Researcher: The target is the peptidoglycan binding-like domain-containing protein from Bosea vaviloviae.

Target: MENIMVKVIKGRDSVHLGVSLGVGPGRANNIDDVTLVQYMLNLWLQHPETALVKSNAGDRGKPLATDGIIGPKTKAQILLFQEDQKYSGFSFICDGRMDRYDSDFASKRIYYSMYLLHISLMALHGVPVHEMRYFPGFPKRILAMARRASQAA

Starting minibinder: MLSDEKVKELIEKNGGKKGFLHYLVKKIAELEFLPDKEGSDEEIYELFKAYVEVKKEVYKEIQ

In silico complex, binder last:
């Protein structure tokens, strides 16, 4: 039995926490990947700077439980984020999928929804997701990987 | 490195604020992840700052 955890992706000056197998329709949806995506979507949509997106979303804008279970609310917020990025000139396919990327994504010129979400969070919060391990509500399930990412930085 | 004038120039070159946000995300990825590129912490920080400021303007336009 394979125990799949979230992925640490290292760049020159940065470290990303990403999904290992992916979230969304037709993806593995392992509990750690889904937990990470739920937490990151909350960090994005519940931020004061995204208040207009949240307000326009109605019930879809409510905070997600970080329970690692991909349900309708999580799927809707993945799509909401992808539509926000399409509005901002990215993500021409809003397929509800948060796919895995590796450190070679830039050489392939493939700009994944998970990368766009990481960039959005860095811009909104000023710190990478693994540095939020000290914040209230950080999911315990991914804490060990956040500590590893911090050591890699 | 990114003066207000340079930002305006890049916005125009990229077809508007949305295209500029696209450019910034790609540029950050190149500086952080391409093996034959180099980017200082200061350069990447300035790109993030420009992203934040222009993204705020884009969000205001949702109204």
């Amino acid at each position: 039995m394979e125990n799949i955890m979230v992925k640490v992706i290292k760049g020159r000056d940065s470290v990303h926490l990403g999904v290992s197998l992916g979230v969304g329709p037709g993806r593995a949806n392992n509990i750690d990947d889904v937990t990470l995506v739920q937490y990151m979507l909350n960090l994005w949509l519940q931020h004061p700077e995204t208040a207009l997106v949240k307000s326009n979303a109605g019930d879809r804008g409510k905070p997600l439980a970080t329970d690692g279970i991909i349900g309708p609310k999580t799927k809707a917020q993945i799509l909401l984020f992808q539509e926000d990025q399409k509005y901002s000139g990215f993500s021409f396919i809003c397929d509800g999928r948060m796919d895995r990327y590796d450190s070679d994504f830039a050489s392939k010129r493939i700009y994944y929804s998970m990368y766009l979400l990481h960039i959005s969070l860095m811009a909104l919060h000023g710190v990478p997701v693994h540095e939020m391990r000290y914040f209230p509500g950080f999911p315990k399930r991914i804490l060990a990987m956040a500590r590893r990412a911090s050591q890699a930085a | 490195m990114l003066s207000d004038e340079k930002v305006k120039e890049l916005i125009e070159k990229n077809g508007g604020k949305k295209g500029f946000l696209h450019y910034l995300v790609k540029k950050i990825a190149e500086l952080e992840f391409l093996p034959d590129k180099e980017g200082s912490d200061e350069e990447i920080y300035e790109l993030f700052k420009a992203y934040v400021e222009v993204k705020k303007e884009v969000y205001k336009e949702i109204q």

Modeller: All structures and binding effects here are computed, not measured.

Researcher: Step one is I28L/A29E/E32R/F48I. Binder I28 grazes the target, A29 rests on target F105, Y111 and Y115, E32 hydrogen-bonds to its R12–S14 loop, and F48 lies against its I119, M122 and A123. Is predicted binding stronger or weaker than the reference, our starting design?

Modeller: Far weaker, with no reliable pose. Glutamate may fit badly among those aromatic rings, but no single mutation can be blamed.

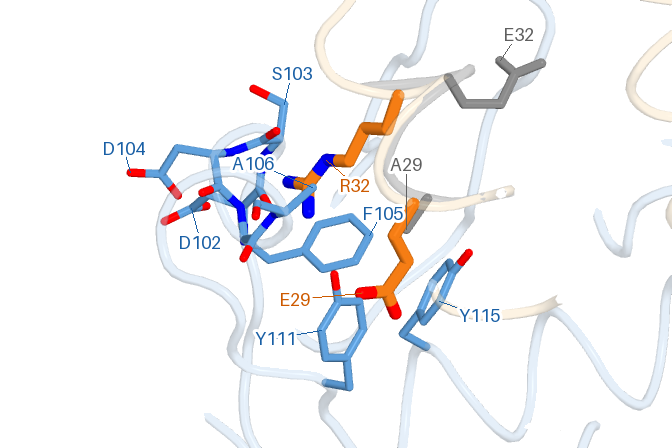
E32R and A29E, overlaid on the earlier pose near target F105, Y111 and Y115, with old side chains gray, new ones orange and target residues blue. Throughout, dashed lines are the polar contacts of just the one model drawn; only those that persist from model to model count as bonds in the text.

Researcher: Say we engineer E32P alone, where the glutamate bonds to the target loop, partly through its backbone. Predicted gain, loss or no real change?

Modeller: A large loss, again without a trustworthy pose. Proline lacks a backbone NH and may distort the binder's second helix.

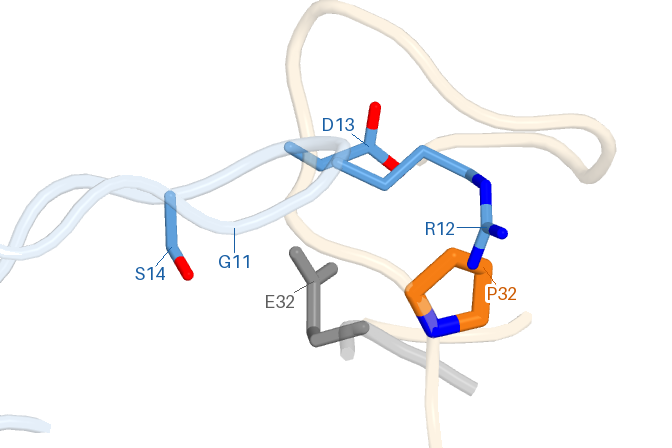
E32P, overlaid on the earlier pose beside target G11 to S14.

Researcher: Can I order H22W/I28V/E38W/V52F without expecting to lose binding? H22 touches target F90 and V52 target A123, while I28 and E38 make only glancing contact.

Modeller: No, predicted binding drops sharply. W22 adds target I110 and Y111, W38 meets R12, and F52 adds E49 and L124. But binder K26, A29 and F33 each lose a contact, so the added bulk may disturb the fit.

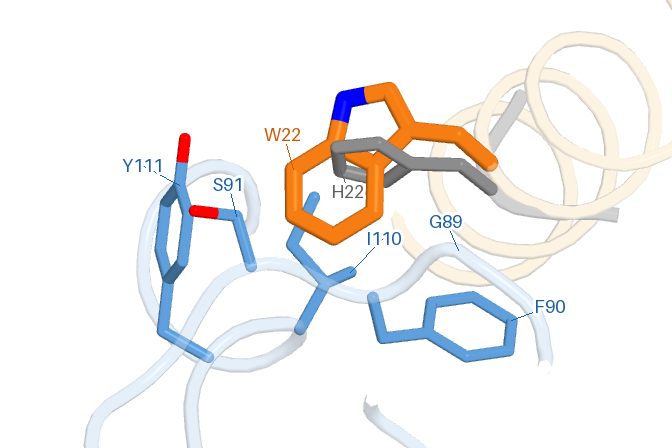
H22W near target F90, I110 and Y111.

Researcher: Would F48L/V58I lose grip in the model? F48 sits on the target's I119–A123 helical patch, and V58 on its Y87.

Modeller: No, the predicted grip tightens, and this becomes the reference. L48 keeps target M122 and A123, I58 keeps Y87, and binder E32 gains hydrogen bonds to target H16 and Y115. The helices may seat better, though the two mutations share the credit.

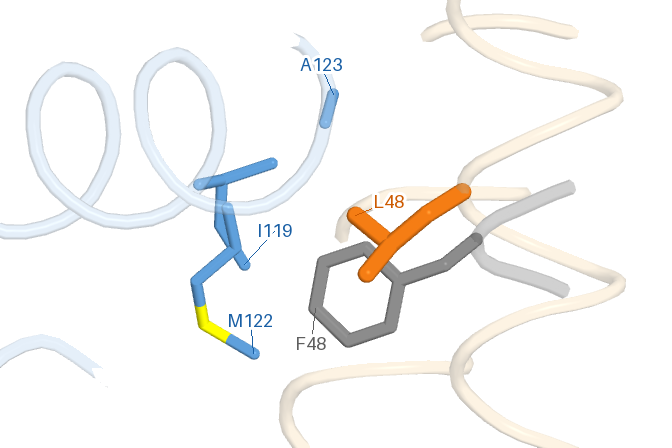
F48L beside target I119, M122 and A123.

Researcher: Explain what E32D/L34M/P35L/L48A does to predicted binding. E32 bonds to target R12, S14, H16 and Y115, L34 touches A106 and S107, P35 skims R12, and L48 covers M122 and A123.

Modeller: It impairs it severely. L35 leans on target R12, but D32 loses Y115, M34 loses S107 and A48 loses M122. Alanine may be too small to cover that patch.

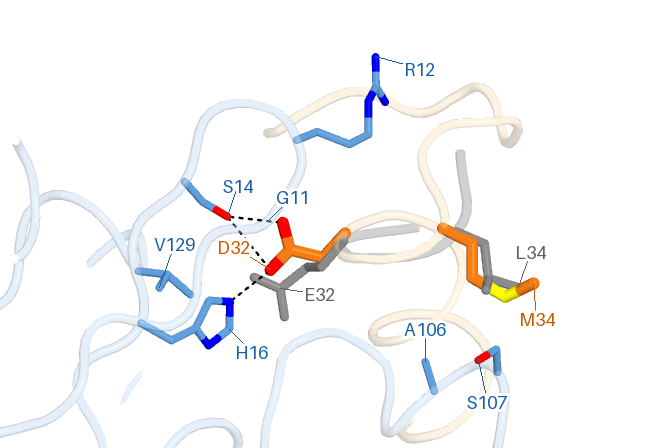
E32D and L34M with target R12, S14, H16, A106 and S107.

Researcher: Is V25F/L48V predicted to bind less well than the reference? V25 touches target F90 and Y115, and L48 has M122 and A123.

Modeller: Yes, much less well. F25 adds target Y111, L116 and I119, and V48 keeps its partners, but binder Y51 loses target S120 and A123. The ring may wedge the surfaces apart, or valine may suit the helix poorly.

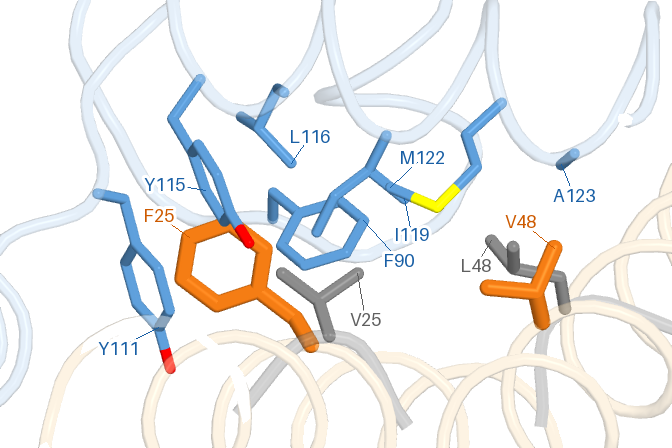
V25F and L48V with target F90, Y115, I119 and M122.

Researcher: F33D replaces a ring nestled against target I9–G11, H16, S103, F105 and Y115. Stronger or weaker in the prediction?

Modeller: Stronger, so it carries forward. D33 forms a salt bridge with target R109 and a hydrogen bond to the backbone of A106, while binder V25 and K26 pick up target I110. Pairing those charges, with some rearrangement nearby, apparently outweighs the lost aromatic packing.

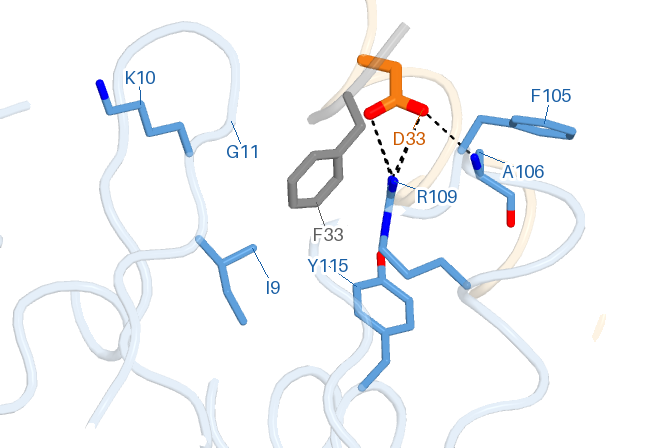
F33D near target F105, A106 and R109.

Researcher: Say we introduce S40A/I62K. S40 hydrogen-bonds to target R12, and I62 lies on Y87. What change is expected?

Modeller: No real change, so the reference stays. A40 has no lasting contact, suggesting that bond is dispensable. K62 still lies on target Y87, probably through its hydrocarbon stem.

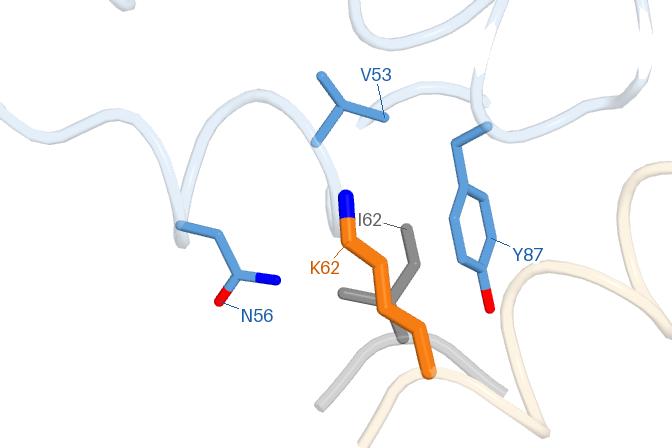
I62K near target V53, N56 and Y87.

Researcher: Can I order L21F/H22N/Y45K/I62K and expect to keep binding? L21 touches target S88 and F90, H22 touches F90, Y45 V127, and I62 Y87.

Modeller: Yes, predicted binding improves, making this the reference. F21 covers target S88 and G89, N22 and K45 keep the old partners, and K62 adds N56. A flat ring may suit the exposed backbone at that glycine, though its contribution isn't isolated.

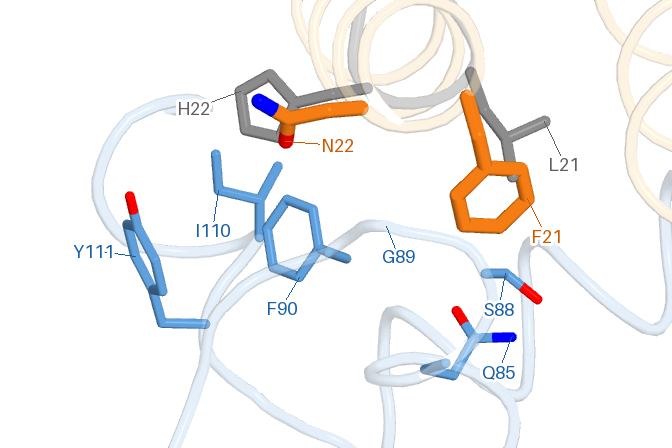
L21F and H22N near target S88, G89 and F90.

Researcher: K55 forms a salt bridge with target D84 and touches S88. Would K55S lose grip in the model?

Modeller: Yes, the predicted grip loosens. S55 makes no steady contact, and binder Y59 also loses its hydrogen bond to target D84. That acid seems to need a long, positive partner.

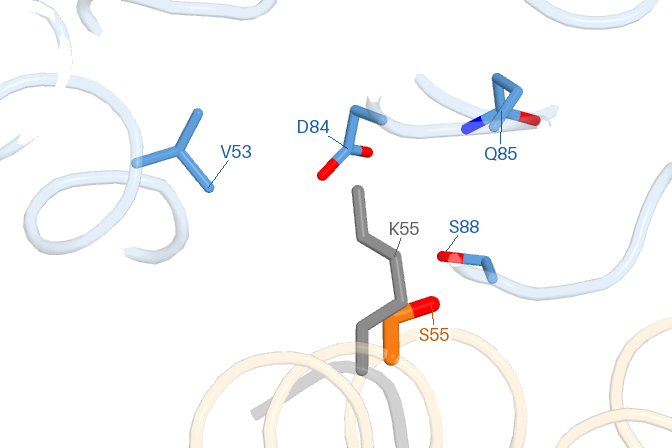
K55S near target D84 and S88.

Researcher: Explain the predicted effect of E32D/K37N. E32 now bonds to target H16 and Y115 and touches M122, while K37 has no regular partner.

Modeller: Binding is essentially unchanged, and we keep the reference. D32 retains only target Y115 and N37 stays free, so glutamate's extra reach looks optional here.

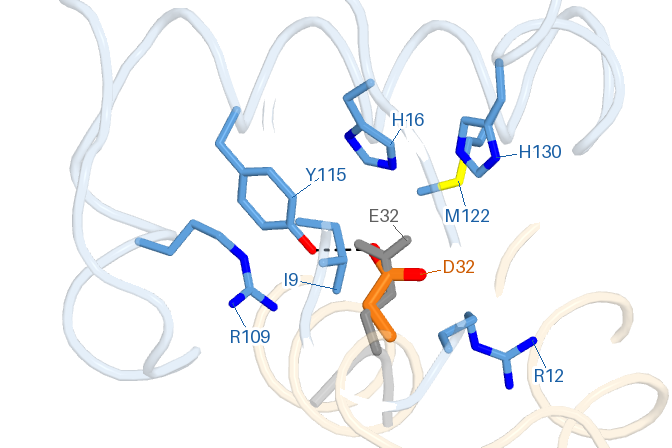
E32D near target H16, Y115 and M122.

Researcher: Is P35M expected to bind less well? The proline, in a binder loop, only brushes target R12.

Modeller: No, about as well, and it isn't adopted. Methionine brushes that arginine too, so this side chain probably contributes little.

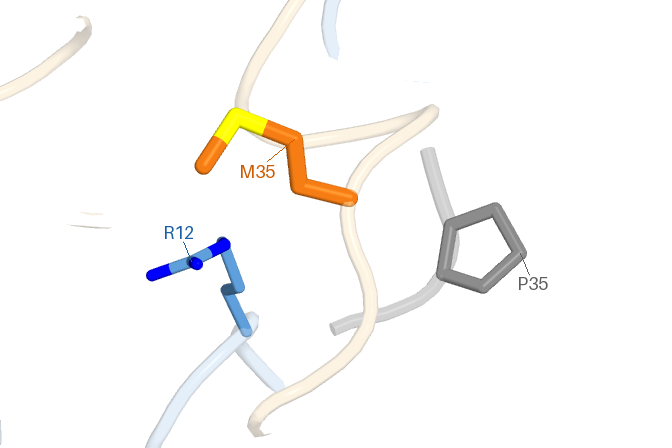
P35M beside target R12, with the old binder overlaid on the new pose.

Researcher: In N22V/P35K, the old residues touch target F90 and skim R12, respectively. Stronger or weaker by prediction?

Modeller: Neither, about on par, so the reference stands. V22 meets target G89 and F90, and K35 reaches K10, while binder D33 and L34 lose hydrogen bonds. The gains and losses may cancel.

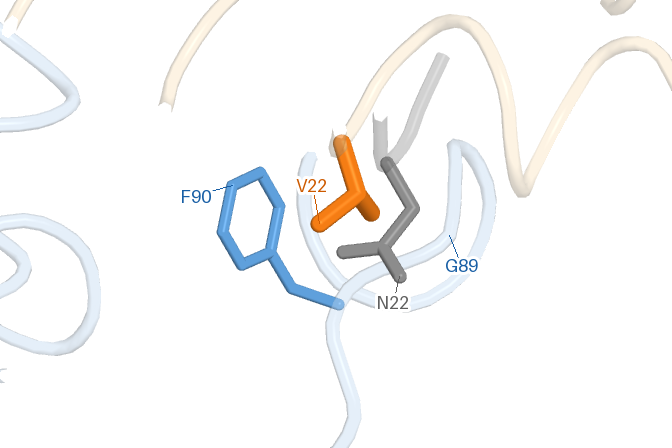
N22V beside target G89 and F90.

Researcher: Say we make A29K/D36S/Y51F/K55R. A29 sits against target A106, R109 and Y115, D36 pairs with R12, Y51 hydrogen-bonds to Q85 and S120, and K55 pairs with D84. Predicted gain, loss or neither?

Modeller: A large loss. R55 keeps its salt bridge and K29 reaches target S103 and F105, but S36 gives up its ion pair and F51 both hydrogen bonds. Those missing polar links, or crowding at binder position 29, could be responsible.

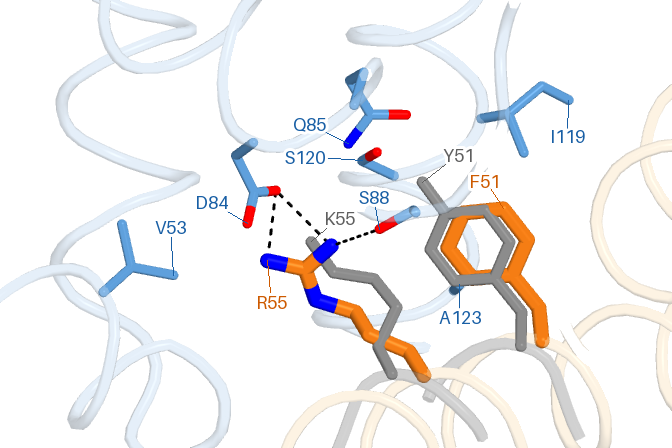
Y51F and K55R near target D84, Q85, S88 and S120.

Researcher: Can I order F21H/P35Y without an expected drop? F21 covers target S88 and G89, and P35 is barely in contact with R12.

Modeller: No, binding is predicted to fall. H21 bonds to the backbone of target S88 but leaves G89, and Y35 remains peripheral. Since binder position 35 tolerates other replacements, losing phenylalanine is the likelier cause.

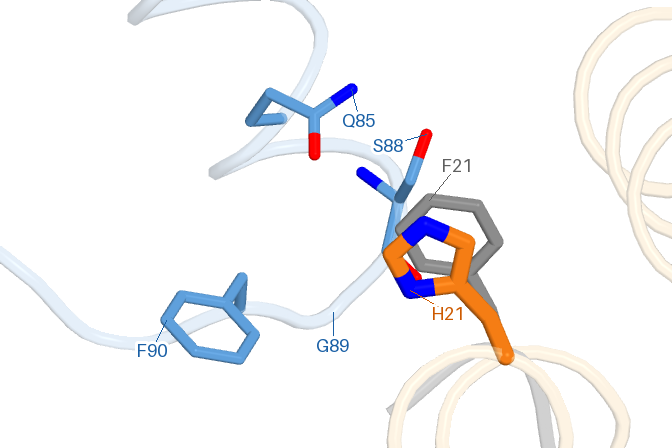
F21H near target S88, G89 and F90.

Researcher: Would K26R/I28M/E32D/I44V lose grip in the model? K26 touches target I110, I28 touches I119, E32 engages H16, Y115 and M122, and I44 grazes R12 and M122.

Modeller: Yes, the predicted grip loosens greatly. R26 keeps target I110 and D32 switches to R109, while M28 nearly leaves I119 and V44 loses touch. E32D is tolerated alongside K37N, so poorer hydrophobic packing may be the problem.

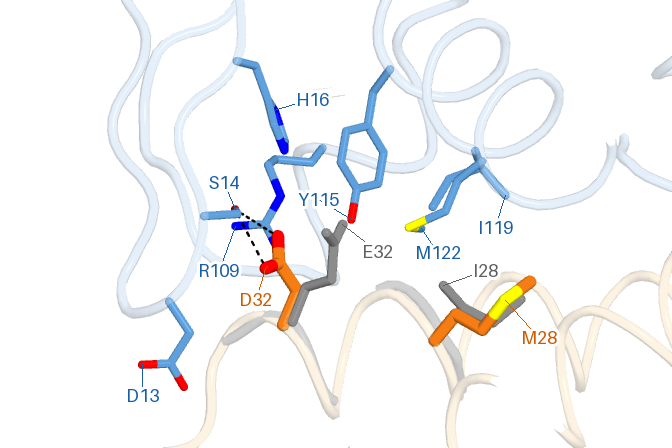
E32D and I28M near target R109, Y115, I119 and M122.

Researcher: Which design comes out best overall?

Modeller: The one carrying L21F/H22N/F33D/Y45K/F48L/V58I/I62K, predicted to bind far better than the start, with a confident interface.

Its sequence: MLSDEKVKELIEKNGGKKGFFNYLVKKIAELEDLPDKEGSDEEIKELLKAYVEVKKEIYKEKQ

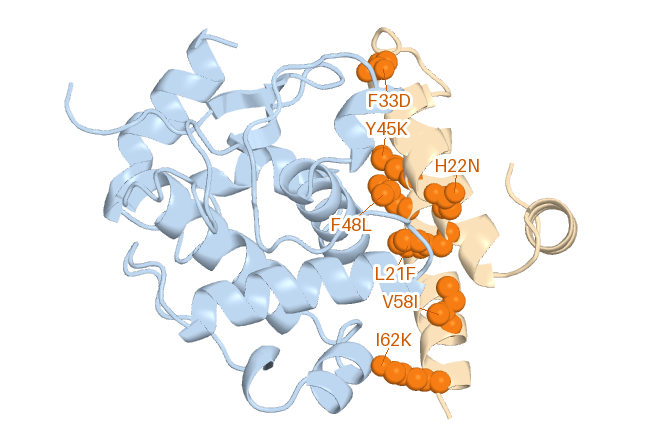
The final complex, target pale blue and binder pale orange, with side chains that differ from the start as orange spheres.

Researcher: What does this target want from a binder?

Modeller: The predictions favor an acid at binder position 33 for target R109, and lysine at 55 for target D84, the two preferences shown by single mutations. Combined mutations suggest phenylalanine at 21 over target S88 and G89, leucine at 48 on M122 and A123, isoleucine at 58 on Y87, and tyrosine at 51 for Q85 and S120. Compact V25 and A29, I28 and an acid at 32 seem worth keeping, while 35, 37, 40 and 62 allow some variation.

The predictions argue against proline at 32 and serine at 55 and, less certainly, against bulk at 25 or 29 and side chains smaller than leucine at 48. Extra contacts alone are no guide to better predicted binding.